# Side-chain replacements in a nanobody against an antibiotic biosynthesis monooxygenase

The target, an antibiotic biosynthesis monooxygenase from the Rhizobium/Agrobacterium group: MIHVVATLAANPGKRDFILEEFKKMRPATLREDGCIQYEPVVDADGGDKIGPDRFLVIEKWEAPEKLDAHMKSAHLNAFLATVKPALARITVNVLTAA

The starting nanobody: EVQLVESGGGLVQPGGSLRLSCAASGYTGLILSMGWYRQAPGKGREFVAAIYFAGTTDYADSVKGRFTISRDNSKNTVYLQMNSLRAEDTAVYYCAADILGAGLYEYWGQGTQVTVSS

Predicted structure:
């Protein structure tokens, strides 16, 4: 079991475009072997910790090799190619339960 | 800011070996995919090898069986062992970090020259 927090930082005004494309790709990721959770998140109402120009993806994978397979998948690669002009930065943190 | 620094390039005879290293600094998370690209004079940059978080690897057909990529996650360092070198391997070798493995490399090193000649 591994946990992942990905941060997708958009160019100004572009977050919602990236988020909508992410939502189109998300069903294919959820069908991958070993994908337990794959959830895009933004600030709750009144919150300001993420901000308007980025979103996080909260992930759980059964094993590290399942994450490797996801990174090579056609649906992820297609999503990233589509949104590349609008992305400023991606950060990925691989985590374990404390 | 994330920086990638290559080392280990040089001049070697055909059939010889070199080991390239690339150390990442300035990044507080684990880099999930790291790899090597190369560019010969007058040519485009071409994929050489990649290694992912769990140790999965990919290689260009032209280097399979001769090159081996590996990583040390505790140091955010990737290595390329190059054996049975040929003249056509002569190029500037660039380290790259690809956060999600999709060819969207955000970070590139400055390159290290590998020259294979008699």
């Amino acid at each position: 079991m591994i946990h992942v927090v990905a941060t997708l930082a958009a160019n100004p005004g572009k977050r919602d475009f990236i988020l909508e494309e992410f939502k189109k790709m998300r069903p294919a990721t959820l069908r991958e072997d070993g994908c337990i959770q794959y959830e895009p998140v933004v600030d709750a109402d009144g919150g300001d910790k993420i901000g308007p120009d980025r979103f996080l993806v909260i992930e759980k994978w059964e094993a590290p090799e399942k994450l490797d397979a996801h990174m090579k998948s056609a649906h992820l690669n297609a999503f990233l190619a589509t949104v590349k002009p609008a992305l400023a930065r991606i950060t990925v943190n691989v985590l374990t339960a404390a | 800011e994330v920086q990638l620094v290559e080392s280990g390039g040089g001049l070697v005879q055909p059939g010889g070996s070199l080991r390239l290293s690339c150390a990442a600094s300035g990044y507080t998370g684990l880099i999930l995919s790291m790899g090597w690209y190369r560019q010969a004079p007058g040519k485009g940059r071409e994929f050489v090898a990649a290694i992912y978080f769990a140790g999965t690897t990919d290689y260009a057909d032209s280097v399979k069986g001769r090159f081996t990529i590996s990583r040390d996650n505790s140091k955010n360092t990737v290595y390329l062992q190059m054996n049975s070198l040929r003249a056509e391997d002569t190029a500037v070798y660039y380290c790259a970090a690809d956060i999600l493995g999709a060819g969207l490399y955000e970070y590139w090193g400055q390159g290290t020259q590998v020259t294979v000649s008699s």

The site comprised a helical stretch of the target, from Pro64 to Lys84, and a strand that included Ile90, Val92 and Val94. The binder's first recognition loop, CDR1, lay against the strand, CDR2 surrounded the target's Asp68, and CDR3 reached its Leu80 and Ile90. Residues are numbered sequentially along each chain, not by an antibody convention.

All structures and changes in binding described here were computed, and none was measured. Each variant was made from, and compared with, the best design up to that point, called the working design.

## Leucine 32 to tyrosine

Replacing leucine 32 with tyrosine in CDR1 was computed to be unfavorable. The leucine had rested against the target's Met71 and Val92. The variant could not be placed reliably, but a rigid phenol ring may have been too bulky for this nonpolar spot.

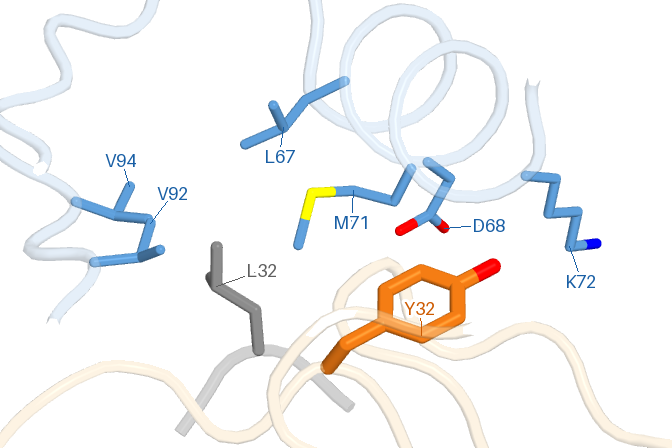
Leucine 32 to tyrosine near the target's Met71 and Val92, with the old side chain gray, the new one orange and target residues blue. Only one of the repeated predictions is pictured each time, with dashes for its possible hydrogen bonds; the text follows the consensus of the predictions, so the two can differ.

## Leucine 32 to isoleucine

With leucine 32 changed to isoleucine, predicted binding was essentially unchanged. This isomer, which branches closer to the backbone, kept the contact with the target's Met71 but lost Val92. It offered no advantage, and Leu32 stayed.

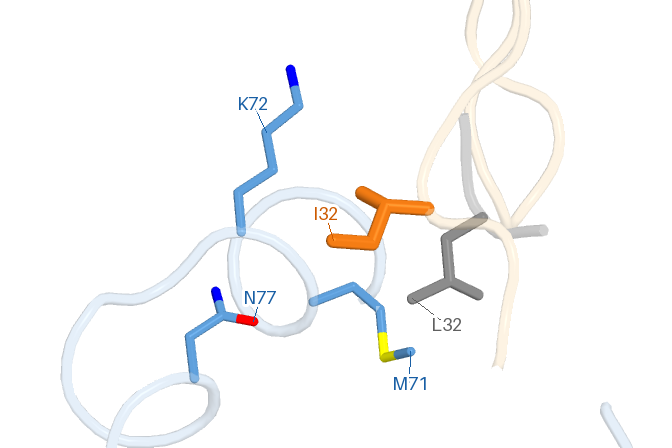
Leucine 32 to isoleucine, with the old binder laid onto the new pose near the target's Met71, Lys72 and Asn77.

## Leucine 32 to methionine

Changing leucine 32 to methionine was predicted to stabilize the complex. Met32 retained the target's Met71 and Val92 and also reached Leu67 and Val94. A long, flexible, unbranched chain probably fitted between helix and strand where a branched or aromatic one could not.

Elsewhere, the binder's Gly55 gained a backbone hydrogen bond to the target's Asp68, while its Leu104 lost touch with Lys84. This variant became the working design.

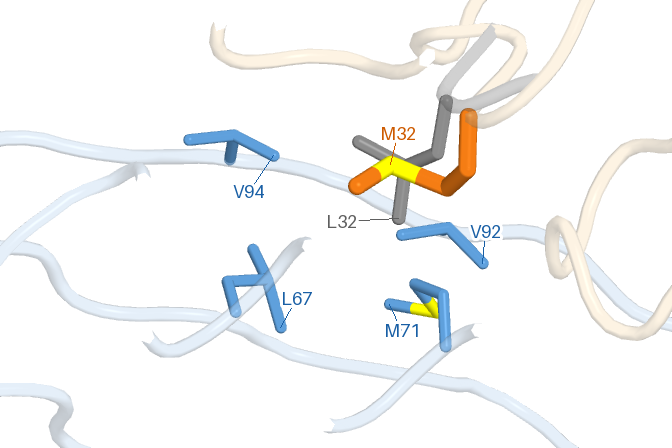
Leucine 32 to methionine among the target's Leu67, Met71, Val92 and Val94.

## Leucine 30 to aspartate

The replacement of leucine 30 by aspartate in CDR1 was predicted to be very harmful. Leu30 had made a backbone-to-backbone hydrogen bond with the target's Val92 and leaned on Val94. No dependable pose emerged. Bringing a charge against a nonpolar side chain costs hydration, and in this version of the binder that cost may have gone unpaid.

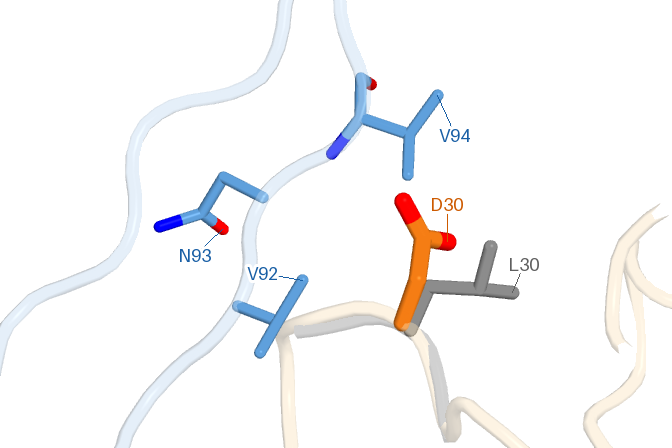
Leucine 30 to aspartate, laid onto the earlier pose beside the target's Val92, Asn93 and Val94.

## Methionine 32 to phenylalanine

Predicted binding was reduced when methionine 32 became phenylalanine. The methionine's fit among the target's Leu67, Met71, Val92 and Val94 gave way to an uncertain pose. Since phenylalanine lacks tyrosine's hydroxyl, the ring itself was the likely difficulty in both aromatic variants.

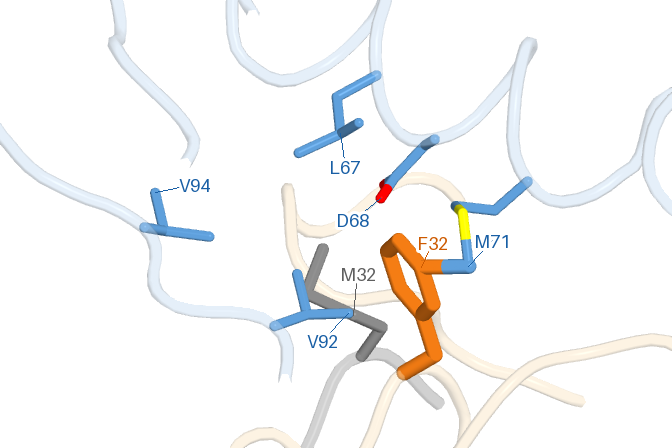
Methionine 32 to phenylalanine near the target's Leu67, Met71, Val92 and Val94.

## Threonine 56 to serine

Threonine 56 to serine, in CDR2, was predicted to be harmless. Thr56 had lain against the target's Asp68 and hydrogen-bonded to it through both backbone and side chain. Ser56 bonded to the target's Lys72 instead, and the binder's Gly55 also let go of Asp68. The new bond may have offset these losses, but with no net gain Thr56 was retained.

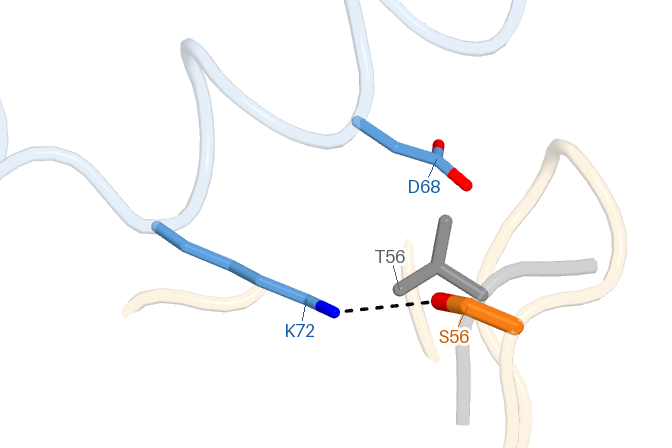
Threonine 56 to serine beside the target's Asp68 and Lys72.

## Leucine 30 to aspartate, threonine 56 to serine and leucine 104 to methionine

Together, leucine 30 to aspartate, threonine 56 to serine and leucine 104 to methionine were computed to be unfavorable. The original residues had engaged the target's strand, Asp68 and Leu80, respectively, and the new contacts could not be established with confidence. Asp30 was the natural suspect, given its result alone, although the three effects were not separated.

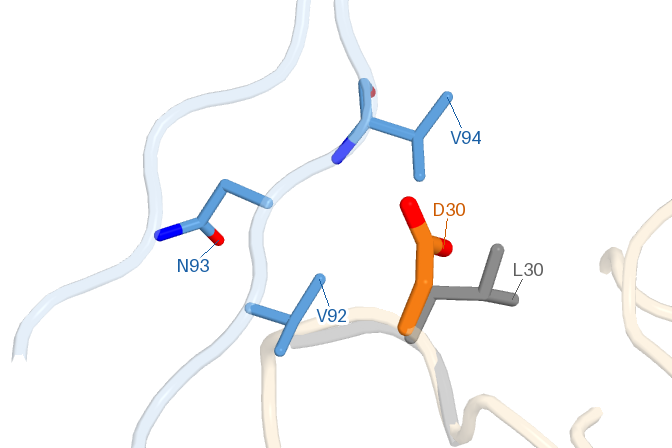
Leucine 30 to aspartate in the triple variant, laid onto the earlier pose by the target's Val92, Asn93 and Val94.

## Glycine 29 to proline, glycine 103 to phenylalanine and leucine 104 to valine

Combining glycine 29 to proline, glycine 103 to phenylalanine and leucine 104 to valine was predicted to destabilize the complex severely. Gly29 had only grazed the target's Val92 and Asn93, and Gly103 its Asn77, while Leu104 had rested on Leu80. The model settled on no clear pose. Glycine permits backbone angles that other residues resist, so either loop may have been distorted, and valine may have been too short to reach Leu80.

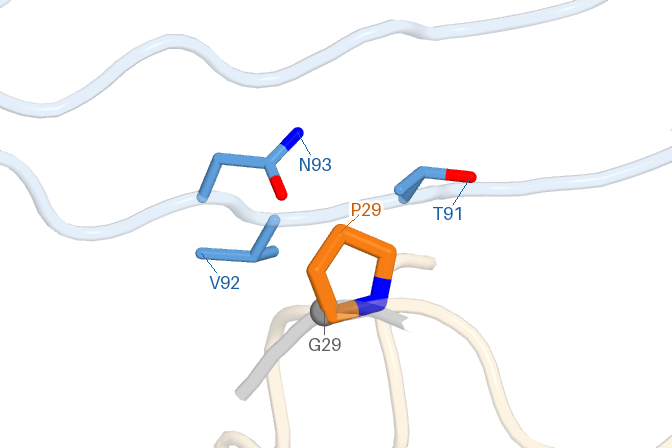
Glycine 29 to proline, laid onto the earlier pose near the target's Thr91, Val92 and Asn93.

## Phenylalanine 53 to histidine

Changing phenylalanine 53 to histidine in CDR2 sharply reduced predicted binding. Phe53 had covered the target's Pro64, Leu67 and Val94 while its backbone bonded to Asp68. The variant's position was uncertain, but a smaller, polar ring was presumably a poor match for that hydrophobic patch.

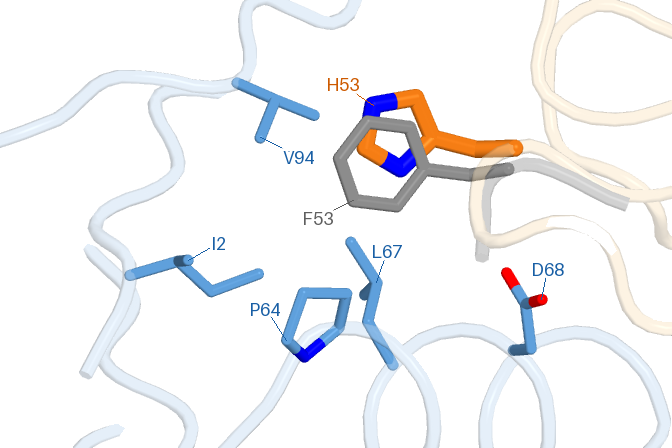
Phenylalanine 53 to histidine near the target's Pro64, Leu67, Asp68 and Val94.

## Leucine 30 to aspartate, aspartate 98 to proline and leucine 104 to methionine

Together, leucine 30 to aspartate, aspartate 98 to proline and leucine 104 to methionine were computed to be highly favorable. Asp30 kept the backbone pairing with the target's Val92 and the contact with Val94, and added a hydrogen bond to the Val94 backbone. Met104 extended from the target's Leu80 to Ala81 and Lys84. Position 98 had no persistent target contact before or after.

The binder's Thr28 now touched Thr91, and its Leu100 reached Met71 and Leu76. Meanwhile its Tyr27 lost a hydrogen bond to Val92, Phe53 left Pro64, and Ala54 no longer packed against Asp68.

Asp30 and Met104 had fared poorly alongside Ser56. Proline restricts the backbone, so Pro98 may have shaped CDR3 in a way that let them pay off, but it was never tested alone. All three replacements entered the working design.

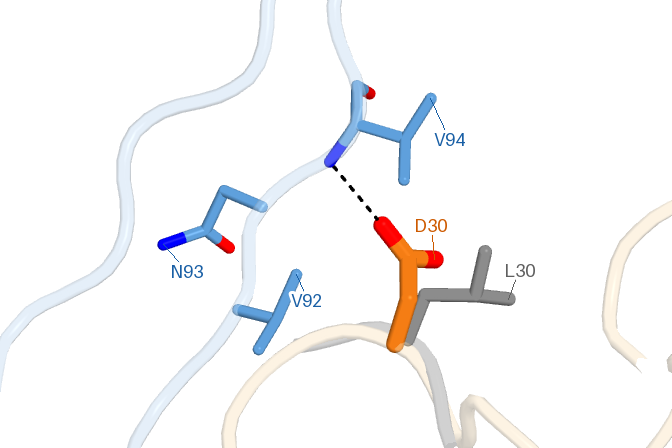
Leucine 30 to aspartate beside the target's Val92, Asn93 and Val94.

## Tyrosine 105 to glutamate

Tyrosine 105 to glutamate, in CDR3, was predicted to be helpful. Neither residue touched the target consistently, and the only contact change was that the binder's Leu100 left the target's Leu76. The contacts therefore did not explain the gain, which might have involved loop shape or longer-range electrostatics. Glu105 was carried forward.

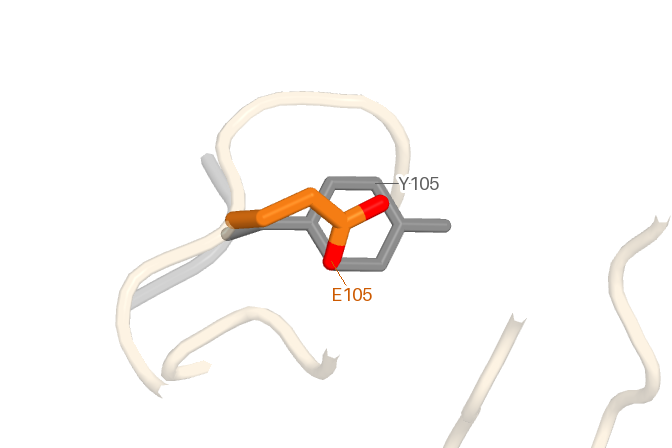
Tyrosine 105 to glutamate, with no target residue close enough to be drawn.

## Aspartate 58 to tyrosine

Replacing aspartate 58 with tyrosine was predicted to destabilize the complex greatly. This CDR2 aspartate had formed a salt bridge with the target's Lys72, which a neutral ring cannot do. The variant had no trustworthy pose, so lost charge and added bulk both remained possible causes.

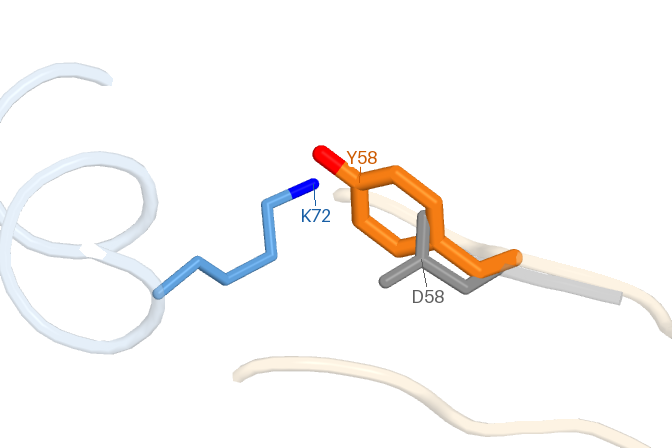
Aspartate 58 to tyrosine, laid onto the earlier pose near the target's Lys72.

## Leucine 100 to methionine

Leucine 100 to methionine, in CDR3, was computed to be unfavorable. Met100 kept the target's Met71, Leu80 and Ile90 and added Leu76, so the contacts alone did not account for the decline. Perhaps leucine already fitted well, and immobilizing a more flexible chain cost more than the extra reach returned.

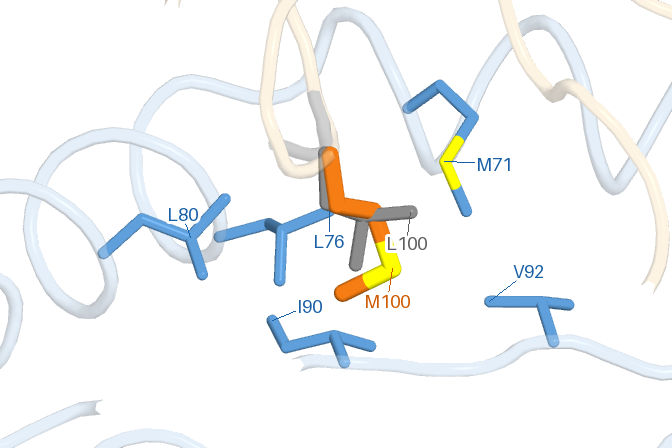
Leucine 100 to methionine among the target's Met71, Leu76, Leu80, Ile90 and Val92.

## Phenylalanine 53 to serine

With phenylalanine 53 changed to serine, predicted binding was greatly reduced. In this working design the ring had rested on the target's Val94, with the backbone bonded to Asp68. Serine, like histidine, left the pose in doubt. Both could in principle supply that backbone bond, which suggested that the large nonpolar side chain was what mattered.

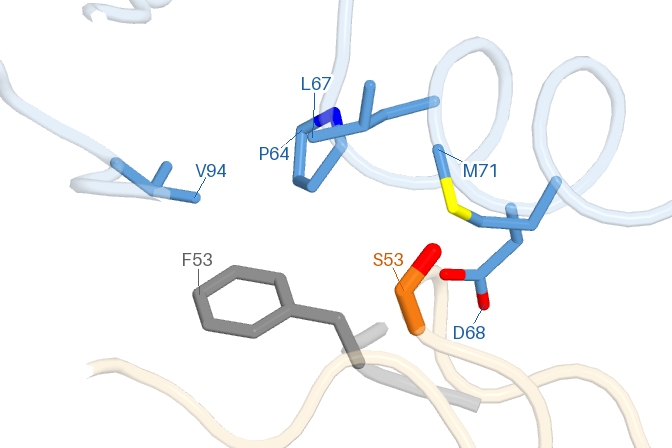
Phenylalanine 53 to serine, laid onto the earlier pose near the target's Pro64, Leu67, Asp68 and Val94.

## Tyrosine 52 to histidine

Tyrosine 52 to histidine, in CDR2, was predicted to be very harmful. Tyr52 had lain across the target's Asp68, Met71 and Lys72, and the smaller ring lost Met71. The binder's Gly55 and Thr56 also lost their backbone bonds to Asp68, and Thr56 its packing there. Tyrosine thus appeared both to cover the helix and to brace its own loop.

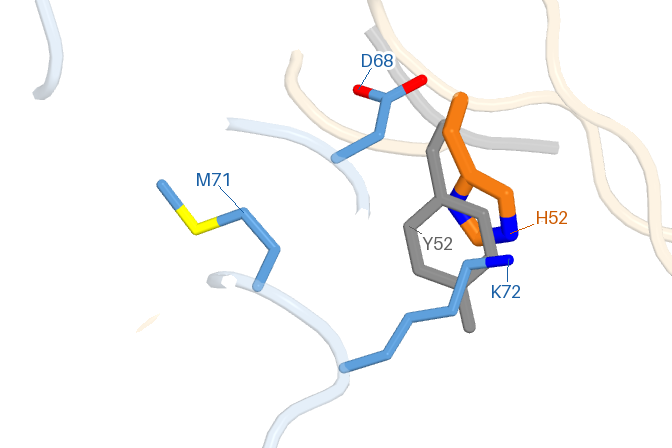
Tyrosine 52 to histidine against the target's Asp68, Met71 and Lys72.

## Aspartate 30 to isoleucine, serine 33 to alanine and methionine 104 to phenylalanine

The combination of aspartate 30 to isoleucine, serine 33 to alanine and methionine 104 to phenylalanine was computed to be strongly unfavorable. Ile30 kept only the backbone pairing with the target's Val92, and Phe104 held none of methionine's contacts with Leu80, Ala81 and Lys84. Position 33 made no lasting target contact in either form. The binder's Phe53 regained Pro64, but the losses in two loops probably outweighed this.

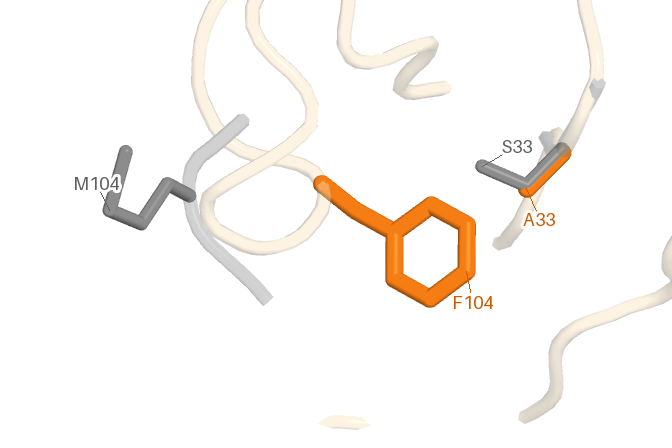
Methionine 104 to phenylalanine and serine 33 to alanine, with the old binder laid onto the new pose and no target residue close enough to be drawn.

## Aspartate 30 to leucine, methionine 32 to leucine and glutamate 106 to aspartate

Predicted binding was much reduced by aspartate 30 to leucine, methionine 32 to leucine and glutamate 106 to aspartate together. Leu30 lost the hydrogen bond to the backbone of the target's Val94, and Leu32 fell short of that residue. Asp106 preserved the glutamate's salt bridge with the target's Lys84. The binder's Phe53 and Ala102 gained contacts with Pro64 and Lys72, respectively. The weaker hold on Val94 was a plausible cause, though no single replacement could be blamed.

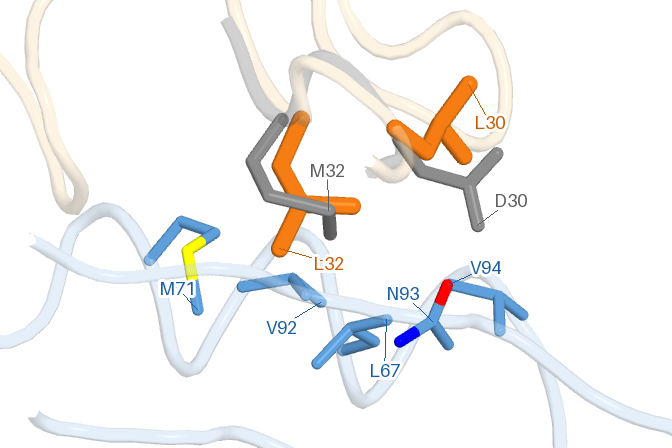
Methionine 32 to leucine and aspartate 30 to leucine near the target's Leu67, Met71, Val92 and Val94.

## Aspartate 30 to isoleucine

On its own, aspartate 30 to isoleucine was predicted to destabilize the complex. Ile30 kept the backbone pairing and packed against the target's Val92, but lost both interactions with Val94. The binder's Met32 also left Val94, while Phe53 regained Pro64. Aspartate, so costly in an earlier background, was here the preferred residue, probably because its carboxylate now had a backbone partner.

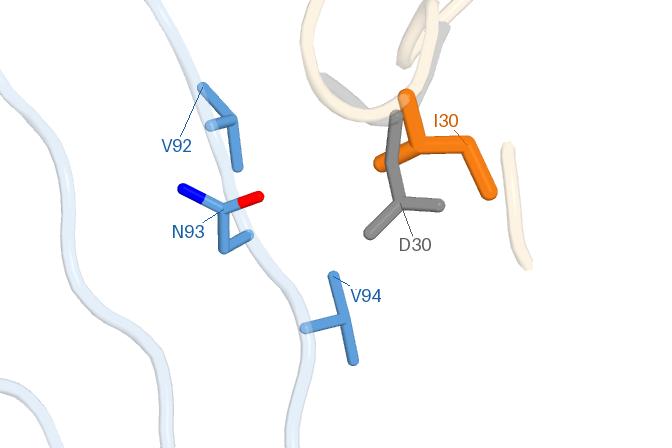
Aspartate 30 to isoleucine beside the target's Val92, Asn93 and Val94.

## The resulting design

The best design overall: EVQLVESGGGLVQPGGSLRLSCAASGYTGDIMSMGWYRQAPGKGREFVAAIYFAGTTDYADSVKGRFTISRDNSKNTVYLQMNSLRAEDTAVYYCAAPILGAGMEEYWGQGTQVTVSS

It carried five replacements: leucine 30 to aspartate, leucine 32 to methionine, aspartate 98 to proline, leucine 104 to methionine and tyrosine 105 to glutamate. Its predicted binding was greatly improved over the start, and its interface was modelled with confidence.

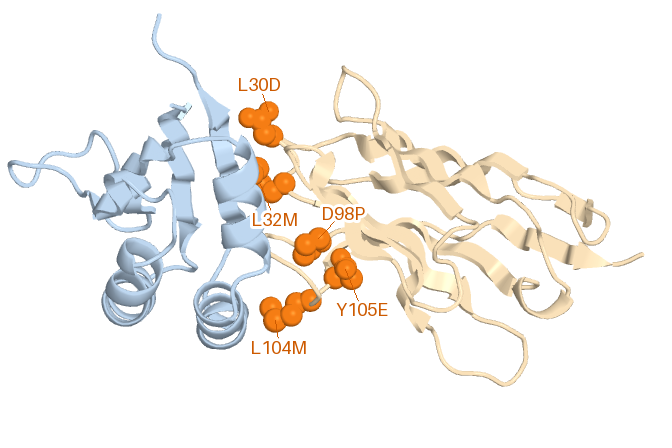
The whole complex, with the target pale blue, the binder pale orange and the side chains that differ from the start as orange spheres.

## What the target wants from a binder

The predictions favored a flexible nonpolar chain at binder position 32, where methionine joined the target's Leu67 and Met71 to Val92 and Val94. At position 30 they favored aspartate bonded to the strand backbone, but only once Pro98 and Met104 were also present.

In CDR2 they favored large aromatics, Tyr52 and Phe53, along with backbone hydrogen bonds to the target's Asp68 and an acidic residue at 58 facing Lys72. Position 56 accepted threonine or serine.

In CDR3, the binder's Ile99, Leu100 and Met104 covered the nonpolar surface around the target's Ile90 and Leu80, and Glu106 paired with Lys84. Glu105 was favored without any steady contact.

The predictions argued against rings at 32, histidine at 52, smaller polar residues at 53, tyrosine at 58 and methionine at 100. They also warned against assuming that more contacts are always better, or that a replacement behaves alike in every background.